Reading a nanobody interface through its substitutions

The target is a DUF4398 domain-containing protein from Marinobacter sp. The site considered here is a mostly helical surface that mixes charged and polar side chains with small hydrophobic ones.

Target sequence: MIKHKSMLYTAGITGIALSIGGCASPGERPDSDLQSAEASLQQAVAADAREYEPVLLNNAQNKVADAKSLIEREKYTEAERLLEQAAVDAQLAGARADTAKARQAVEEINSNIESLRKQMNQDQ

Starting nanobody (VHH) sequence: QVQLQESGGGLVQAGGSLRLSCAASGSTFTFRYMGWYRQAPGKQRELVAHSKDDGRTFYADSVKGRFTISRDNAKNTVYLQMNSLKPEDTAVYYCNADGKTSSGIYEFYWGQGTQVTVSS

Here is the predicted structure of the unmutated complex.
């Protein structure tokens, strides 16, 4: 009785340990992380990241696609990590796009002022 | 339903040329961007080139001077002329387009991909 129970417990733990390299528990589906990453992508696209940060936007899109593939294979912990990274990449792409748009607007204003200054000086 | 159909892929020797085409159907709007991405075995998908509806273009550093993107907005079609091909250009090439739906959400549409193989 005790030897049989100990053997079952040991066999169960040994069986789990033998599979540690090949089969891990899938964990929980990262649905909220997926929604957050997709929302961050929408915000980045609305900020024109495709124009100003196309490579970083593509990296975020790749991570979401890879994470969806991992979810289908029930590799939820790995998918969650990618989705967290995708959200950060998308937020960065959007923030950099907003900065680039603001810088470009300032450069246009300065160029217009310089053109008017040159025109006024020439009219003298 | 929006569908993107690539054509023009194949096997070519290094130094050769290919021209990819991608026609979009099922859209009621002009796409803001159309472009090309590629994915080599064991690599992440990377942006190759895109064309905005106002004529502005982007090229990855690895293809500048060798590849030329163009588009025909009336046909919702984008082209990629690939010259001076290298073995490193071997990949599946995906057409992509994006646009704003009537609900105000941006959607990305992908083709199924076309294989380009450049032999040395």

All structures and outcomes here are computed, with each substitution's effect inferred from a predicted interface and never measured. Numbering is sequential along each chain and follows no antibody scheme. Substitutions are always in the binder, and each variant is made from and compared with the parent, the best design so far.

Binder Thr30, in the CDR1 loop, makes no lasting contact with the target. What comes of changing threonine 30 to isoleucine?

Result: Predicted affinity is about the same, and the starting design remains the parent. The pose shifts, but Ile30 finds no stable partner either, which may explain why its greasier side chain earns nothing.

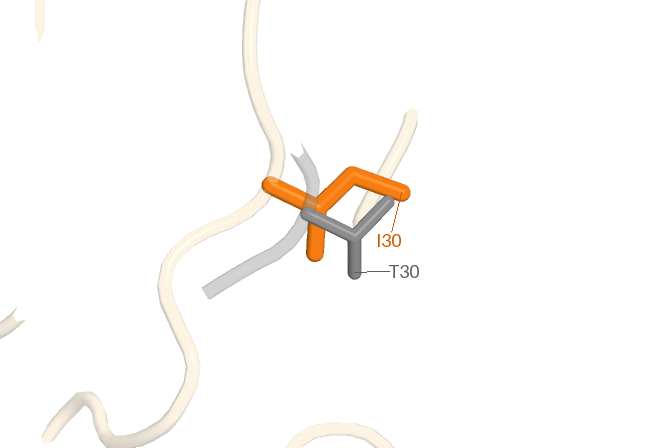
Threonine 30 to isoleucine, with the old side chain gray and the new one orange; target residues, blue in these close-ups, are too distant to appear here. In every panel, a dashed line is a polar contact in that particular model; the text goes by what most predictions agree on, which may be fewer bonds.

Also in CDR1, Arg32 forms a salt bridge with target Asp48. What is the effect of changing arginine 32 to tyrosine?

Result: The variant comes out behind in the prediction and is dropped. It cannot be placed reliably on the target. Tyrosine has no positive charge to offer the aspartate, a plausible reason for the loss.

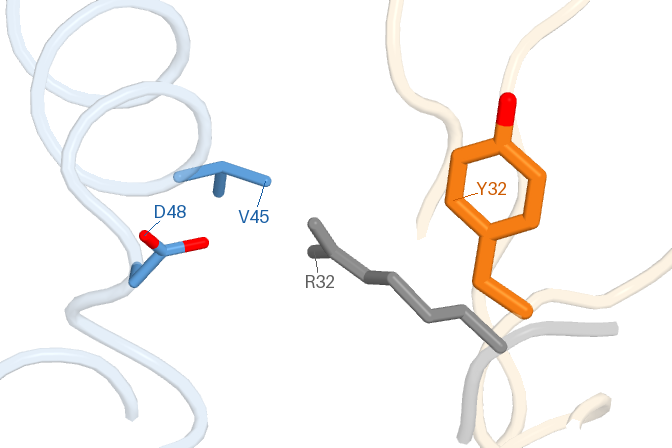
Arginine 32 to tyrosine, with target Val45 and Asp48.

Neither Asp53 in CDR2 nor Lys100 in CDR3 touches the target consistently. What follows from changing aspartate 53 to tyrosine and lysine 100 to arginine?

Result: Predicted affinity increases, and this variant becomes the parent. Neither new residue makes a steady contact, so the contacts do not explain the gain, and neither substitution can be credited alone.

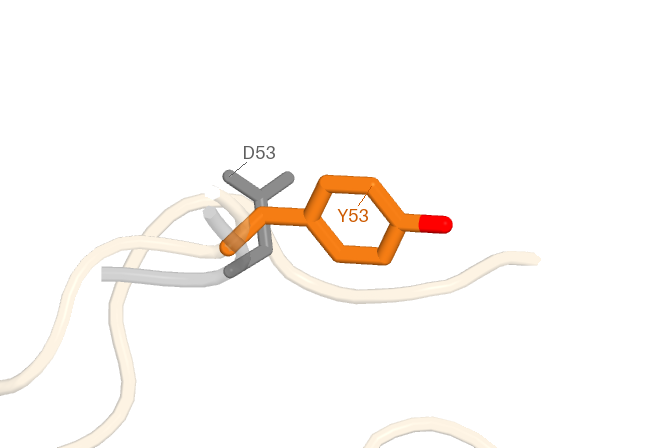
Aspartate 53 to tyrosine, with no target residue near enough to draw.

In CDR3, Asn96 hydrogen bonds to target Arg50, while Tyr106 makes a backbone hydrogen bond with target Gln42 and rests against target Val45 and Ala46. What happens on changing asparagine 96 to leucine and tyrosine 106 to leucine?

Result: The pair is predicted to be very harmful and is discarded. No dependable pose emerges. Leucine offers neither the amide of asparagine nor the broad ring of tyrosine, and either loss could be responsible.

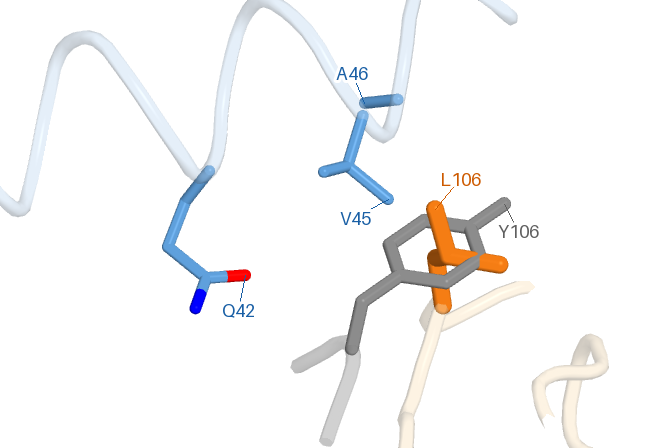
Tyrosine 106 to leucine, with target Gln42, Val45 and Ala46.

Binder Gly35 has no regular target partner, whereas Phe108 in CDR3 lies against target Val45, Arg50 and Gln61. How does the design respond to changing glycine 35 to lysine and phenylalanine 108 to tryptophan?

Result: Predicted affinity is far lower, the pose is uncertain, and the parent stays. Both substitutions add bulk, so crowding is possible, though their effects cannot be separated.

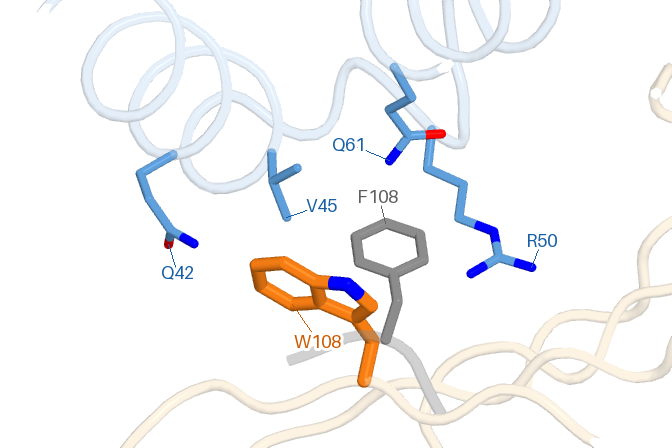
Phenylalanine 108 to tryptophan, laid onto the parent's pose, with target Gln42, Val45, Arg50 and Gln61.

What about changing only phenylalanine 108 to aspartate, replacing the ring that meets target Val45, Arg50 and Gln61 with a short acid?

Result: By the model, this variant is much less likely to bind, and it is set aside. Its placement is unresolved. Any attraction to the target arginine apparently fails to repay the lost hydrophobic packing and the cost of burying a charge.

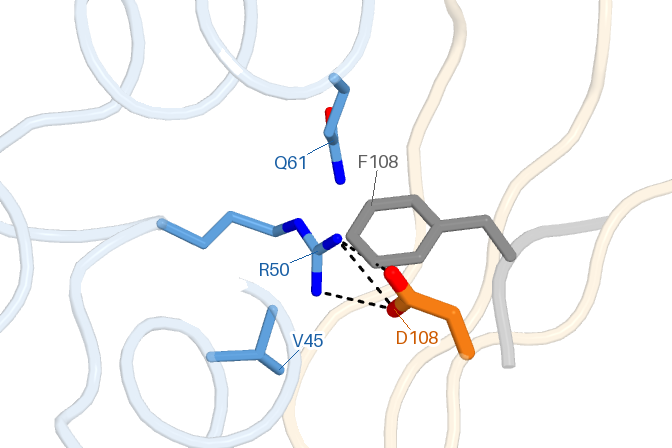
Phenylalanine 108 to aspartate, with target Val45, Arg50 and Gln61.

Binder Arg32 pairs with target Asp48, and Asp98 in CDR3 presses against target Arg50 in a salt bridge. What results from changing arginine 32 to isoleucine and aspartate 98 to glycine?

Result: Predicted affinity decreases sharply, so neither is kept. There is no trustworthy pose. Removing charges complementary to the target is a likely cause, but each position's share is unknown.

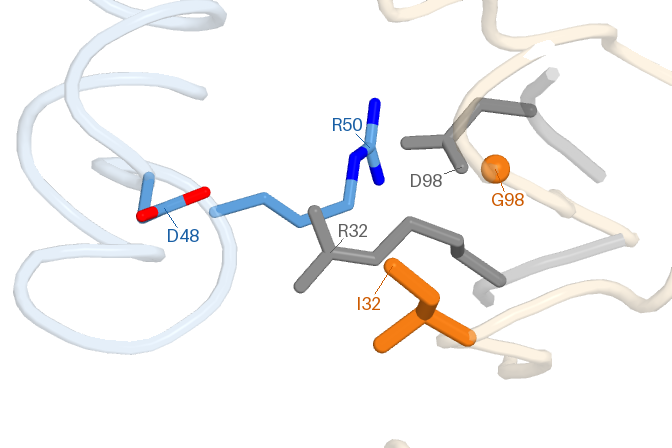
Arginine 32 to isoleucine and aspartate 98 to glycine, with target Asp48 and Arg50.

The binder's His50, in CDR2, nestles against the target's Arg50 and Pro54. What does changing histidine 50 to tyrosine do?

Result: The variant falls far behind in the prediction and is rejected. No clear binding mode appears. Tyrosine is also aromatic, but it is longer and may not fit the space that the histidine ring occupies.

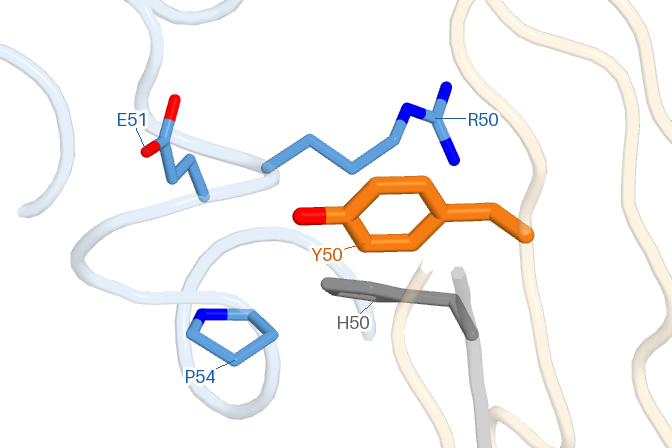
Histidine 50 to tyrosine, with target Arg50, Glu51 and Pro54.

Binder Asp98 both touches target Arg50 and pairs with its charge. What happens when the side chain grows by one carbon, changing aspartate 98 to glutamate?

Result: The substitution is predicted to be helpful and enters the parent. Glu98 keeps the packing and the salt bridge. Binder Arg32 gains a hydrogen bond to the backbone of target Val45, binder Tyr37 gains one to target Arg50, and binder Arg56 settles against target Glu51, while binder Phe108 loses contact with target Arg50. The longer acid may let its neighbours adjust while preserving the charge pair.

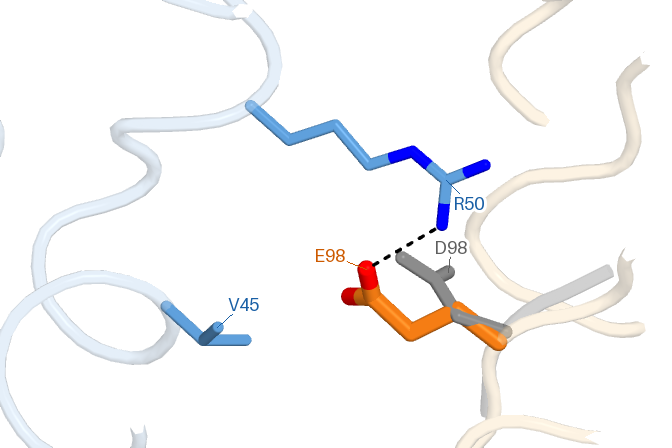
Aspartate 98 to glutamate, with target Val45 and Arg50.

Phe58 in CDR2 covers target Pro54, and binder Tyr106 meets target Gln42, Val45 and Ala46. What comes of changing phenylalanine 58 to isoleucine and tyrosine 106 to glycine?

Result: Binding is far less likely by the model, and the parent is retained. The variant has no convincing pose. Lost aromatic packing at either position could be the reason, as could a looser CDR3 with glycine in it.

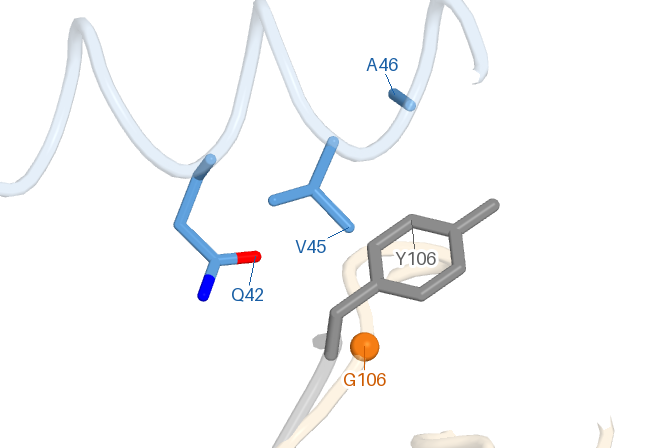
Tyrosine 106 to glycine, laid onto the parent's pose, with target Gln42, Val45 and Ala46.

Gly99 in CDR3 makes no persistent target contact. What is the effect of changing glycine 99 to tyrosine?

Result: The substitution is predicted to be harmless, but it brings no clear gain and is not kept. Tyr99 has no steady partner either. Binder Tyr106 gains packing against target Gln42, while hydrogen bonds are lost from binder Arg32 to target Val45 and from binder Tyr33 to target Asp48 and Glu51. These shifts may roughly cancel.

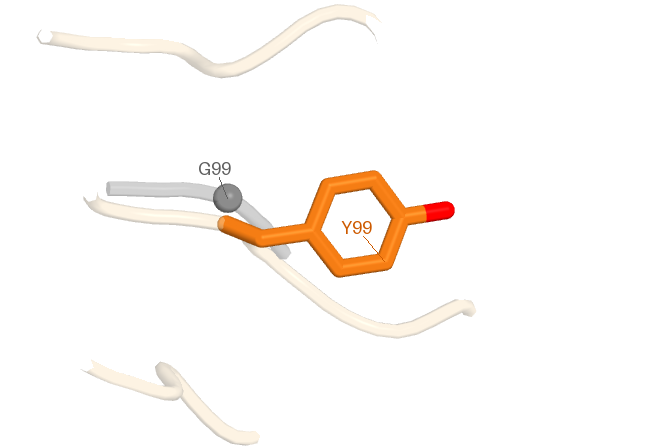
Glycine 99 to tyrosine, with no target residue near enough to draw.

Binder Asn96 offers a hydrogen bond to target Arg50. How does the design fare on changing asparagine 96 to tyrosine?

Result: Predicted affinity is much lower, and asparagine stays. Tyr96 still hydrogen bonds to target Arg50 and also leans on it, and binder Tyr106 gains packing against target Gln42. However, binder Tyr33 and Lys52 lose their links to target Asp48, and binder Arg32 loses its bond to target Val45. The large ring may keep its own contact at its neighbours' expense.

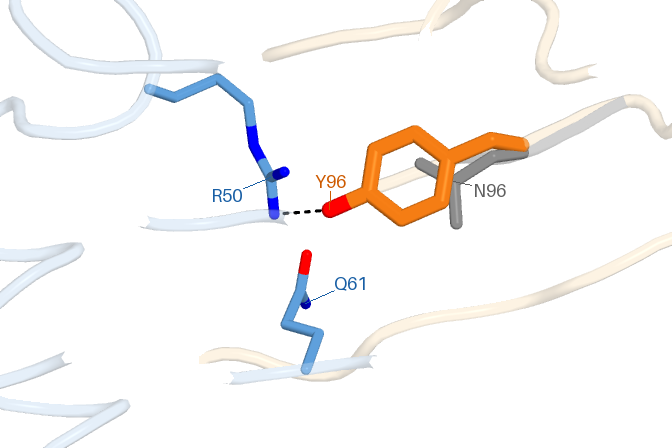
Asparagine 96 to tyrosine, with the parent laid onto the variant's pose, beside target Arg50 and Gln61.

In the current parent, Arg32 hydrogen bonds to the backbone of target Val45, and His50 sits against target Arg50. What follows from changing arginine 32 to isoleucine and histidine 50 to methionine?

Result: Together they are predicted to be very harmful, and both are dropped. The pose is unreliable. Isoleucine's side chain cannot donate a hydrogen bond and methionine lacks a flat ring, so either could be at fault.

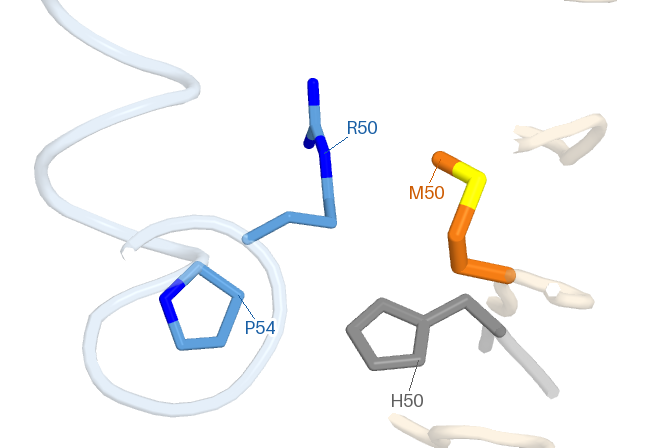
Histidine 50 to methionine, with target Arg50 and Pro54.

Binder Glu98 lies along target Arg50 and forms a salt bridge with it. What does changing glutamate 98 to alanine do?

Result: Predicted affinity decreases steeply, and the parent is unchanged. The binder no longer has a well-defined placement. This single substitution suggests that the acid facing the target arginine is central to the interface.

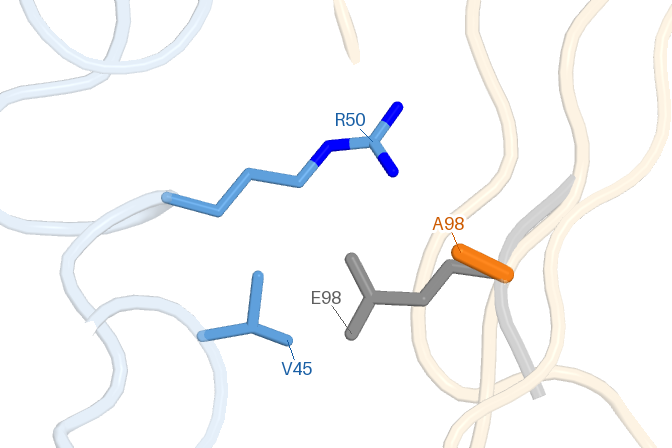
Glutamate 98 to alanine, laid onto the parent's pose, with target Val45 and Arg50.

Binder Thr30 still lacks a stable contact, while Glu98 pairs with target Arg50. What happens on changing threonine 30 to isoleucine and glutamate 98 to aspartate?

Result: This variant comes out behind in the prediction and is not carried forward. Ile30 finds no partner and Asp98 keeps the packing and salt bridge, but binder Arg56 stops packing against target Glu51. The loss plausibly reflects undoing the earlier gain from glutamate, although isoleucine may contribute.

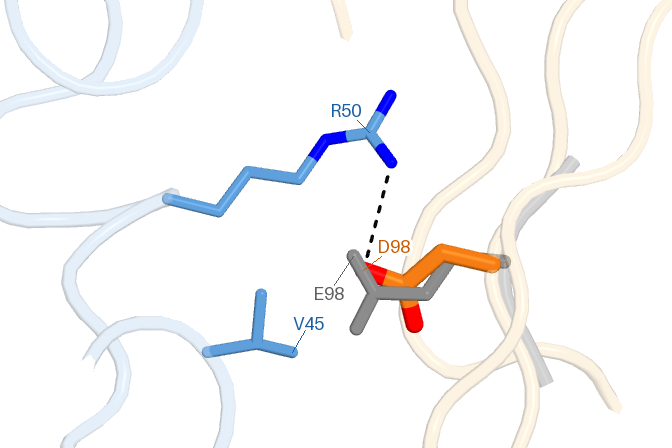
Glutamate 98 to aspartate, with target Val45 and Arg50.

Next to binder Glu98 and its salt bridge with target Arg50 sits Gly99, without a regular partner. What results from changing glutamate 98 to aspartate and glycine 99 to tyrosine?

Result: Predicted affinity is higher, and both substitutions pass into the parent. Asp98 holds the same contacts with target Arg50, and Tyr99 makes no steady contact. Binder Tyr33, His50 and Phe58 gain packing against target Glu51, Pro54 and Val55, respectively. The bond from binder Arg32 to target Val45 is lost, as are the links from binder Tyr33 and Lys52 to target Asp48. Since Tyr99 is neutral beside glutamate, and aspartate trails glutamate beside Gly99, the two positions appear coupled, perhaps through the shape of CDR3.

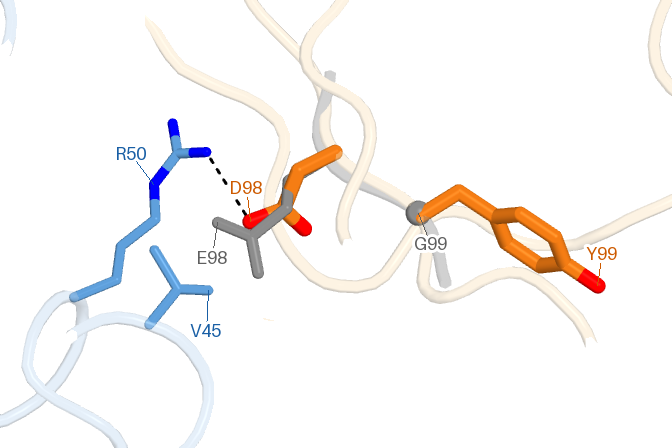
Glutamate 98 to aspartate and glycine 99 to tyrosine, with target Val45 and Arg50.

In CDR3, Ile105 only grazes target Gln42, while Phe108 rests on target Val45 and Arg50. What comes of changing isoleucine 105 to valine and phenylalanine 108 to proline?

Result: The prediction puts this variant far behind, and it is discarded. Val105 still brushes target Gln42, but Pro108 has no lasting contact. Binder Arg32 regains its salt bridge with target Asp48, while target Arg50 loses its hydrogen bond with binder Tyr37 and its packing with binder Asp98. Proline removes the aromatic ring and constrains the backbone, which could explain this, though it is not tested alone.

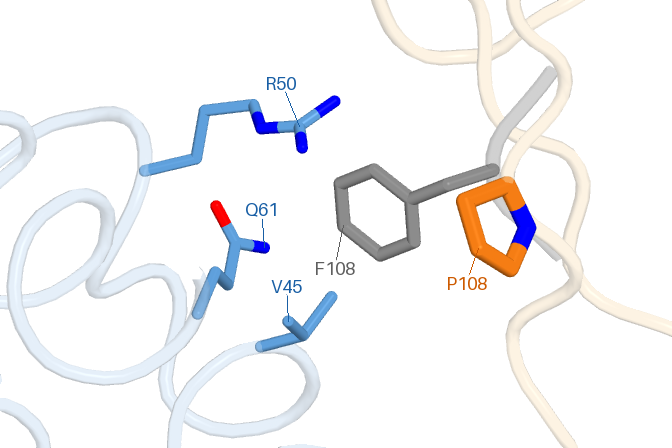
Phenylalanine 108 to proline, with target Val45, Arg50 and Gln61.

Binder Asp98, now beside Tyr99, contacts target Arg50 through packing and a salt bridge. What is the effect of changing aspartate 98 to glycine?

Result: By the model, the variant is far less likely to bind, so the parent stands. No reliable pose is found. As with alanine here, the missing carboxylate is the probable cause.

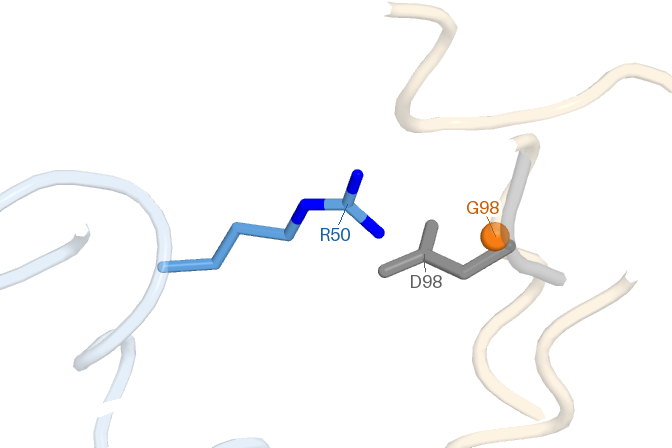
Aspartate 98 to glycine, laid onto the parent's pose, with target Arg50.

The best design overall carries aspartate 53 to tyrosine, glycine 99 to tyrosine and lysine 100 to arginine, with position 98 back at its original aspartate. It comes out far ahead of the start in the prediction, and its interface is modelled with confidence.

Final sequence: QVQLQESGGGLVQAGGSLRLSCAASGSTFTFRYMGWYRQAPGKQRELVAHSKYDGRTFYADSVKGRFTISRDNAKNTVYLQMNSLKPEDTAVYYCNADYRTSSGIYEFYWGQGTQVTVSS

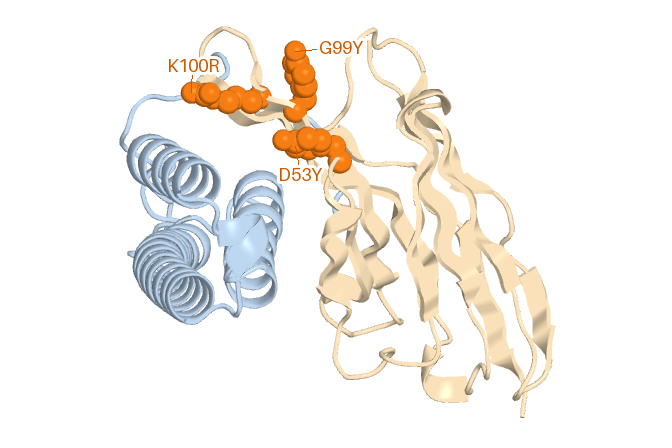
The final complex, with the target pale blue, the binder pale orange and the side chains that differ from the start as orange spheres.

The predictions favor a binder that surrounds target Arg50. The clearest need is an acid at binder position 98, with glutamate preferred beside Gly99 and aspartate beside Tyr99. Around it they favor a small polar asparagine at 96, a compact histidine ring at 50 and a hydrophobic phenylalanine at 108, supported by binder Tyr33 and Tyr37.

Farther out, binder Tyr106 covers target Val45 and Ala46, and binder Phe58 covers target Pro54 and Val55. Aromatic rings seem preferred there, though both are changed only alongside other substitutions. The modelled interface also includes untested contacts: binder Lys52 and Arg56 pair with target Glu51, and framework residues Gln44 and Arg45 of the binder hydrogen bond to the target's patch of Asn58, Asn62 and Asp66.

The predictions disfavor removing the acid at 98, putting tyrosine at 32, 50 or 96, and replacing the ring at 108 with an acid. The retained substitutions all lie at positions without steady target contact, so the favored approach is to preserve the contacting side chains and vary the loop residues beside them, including in pairs.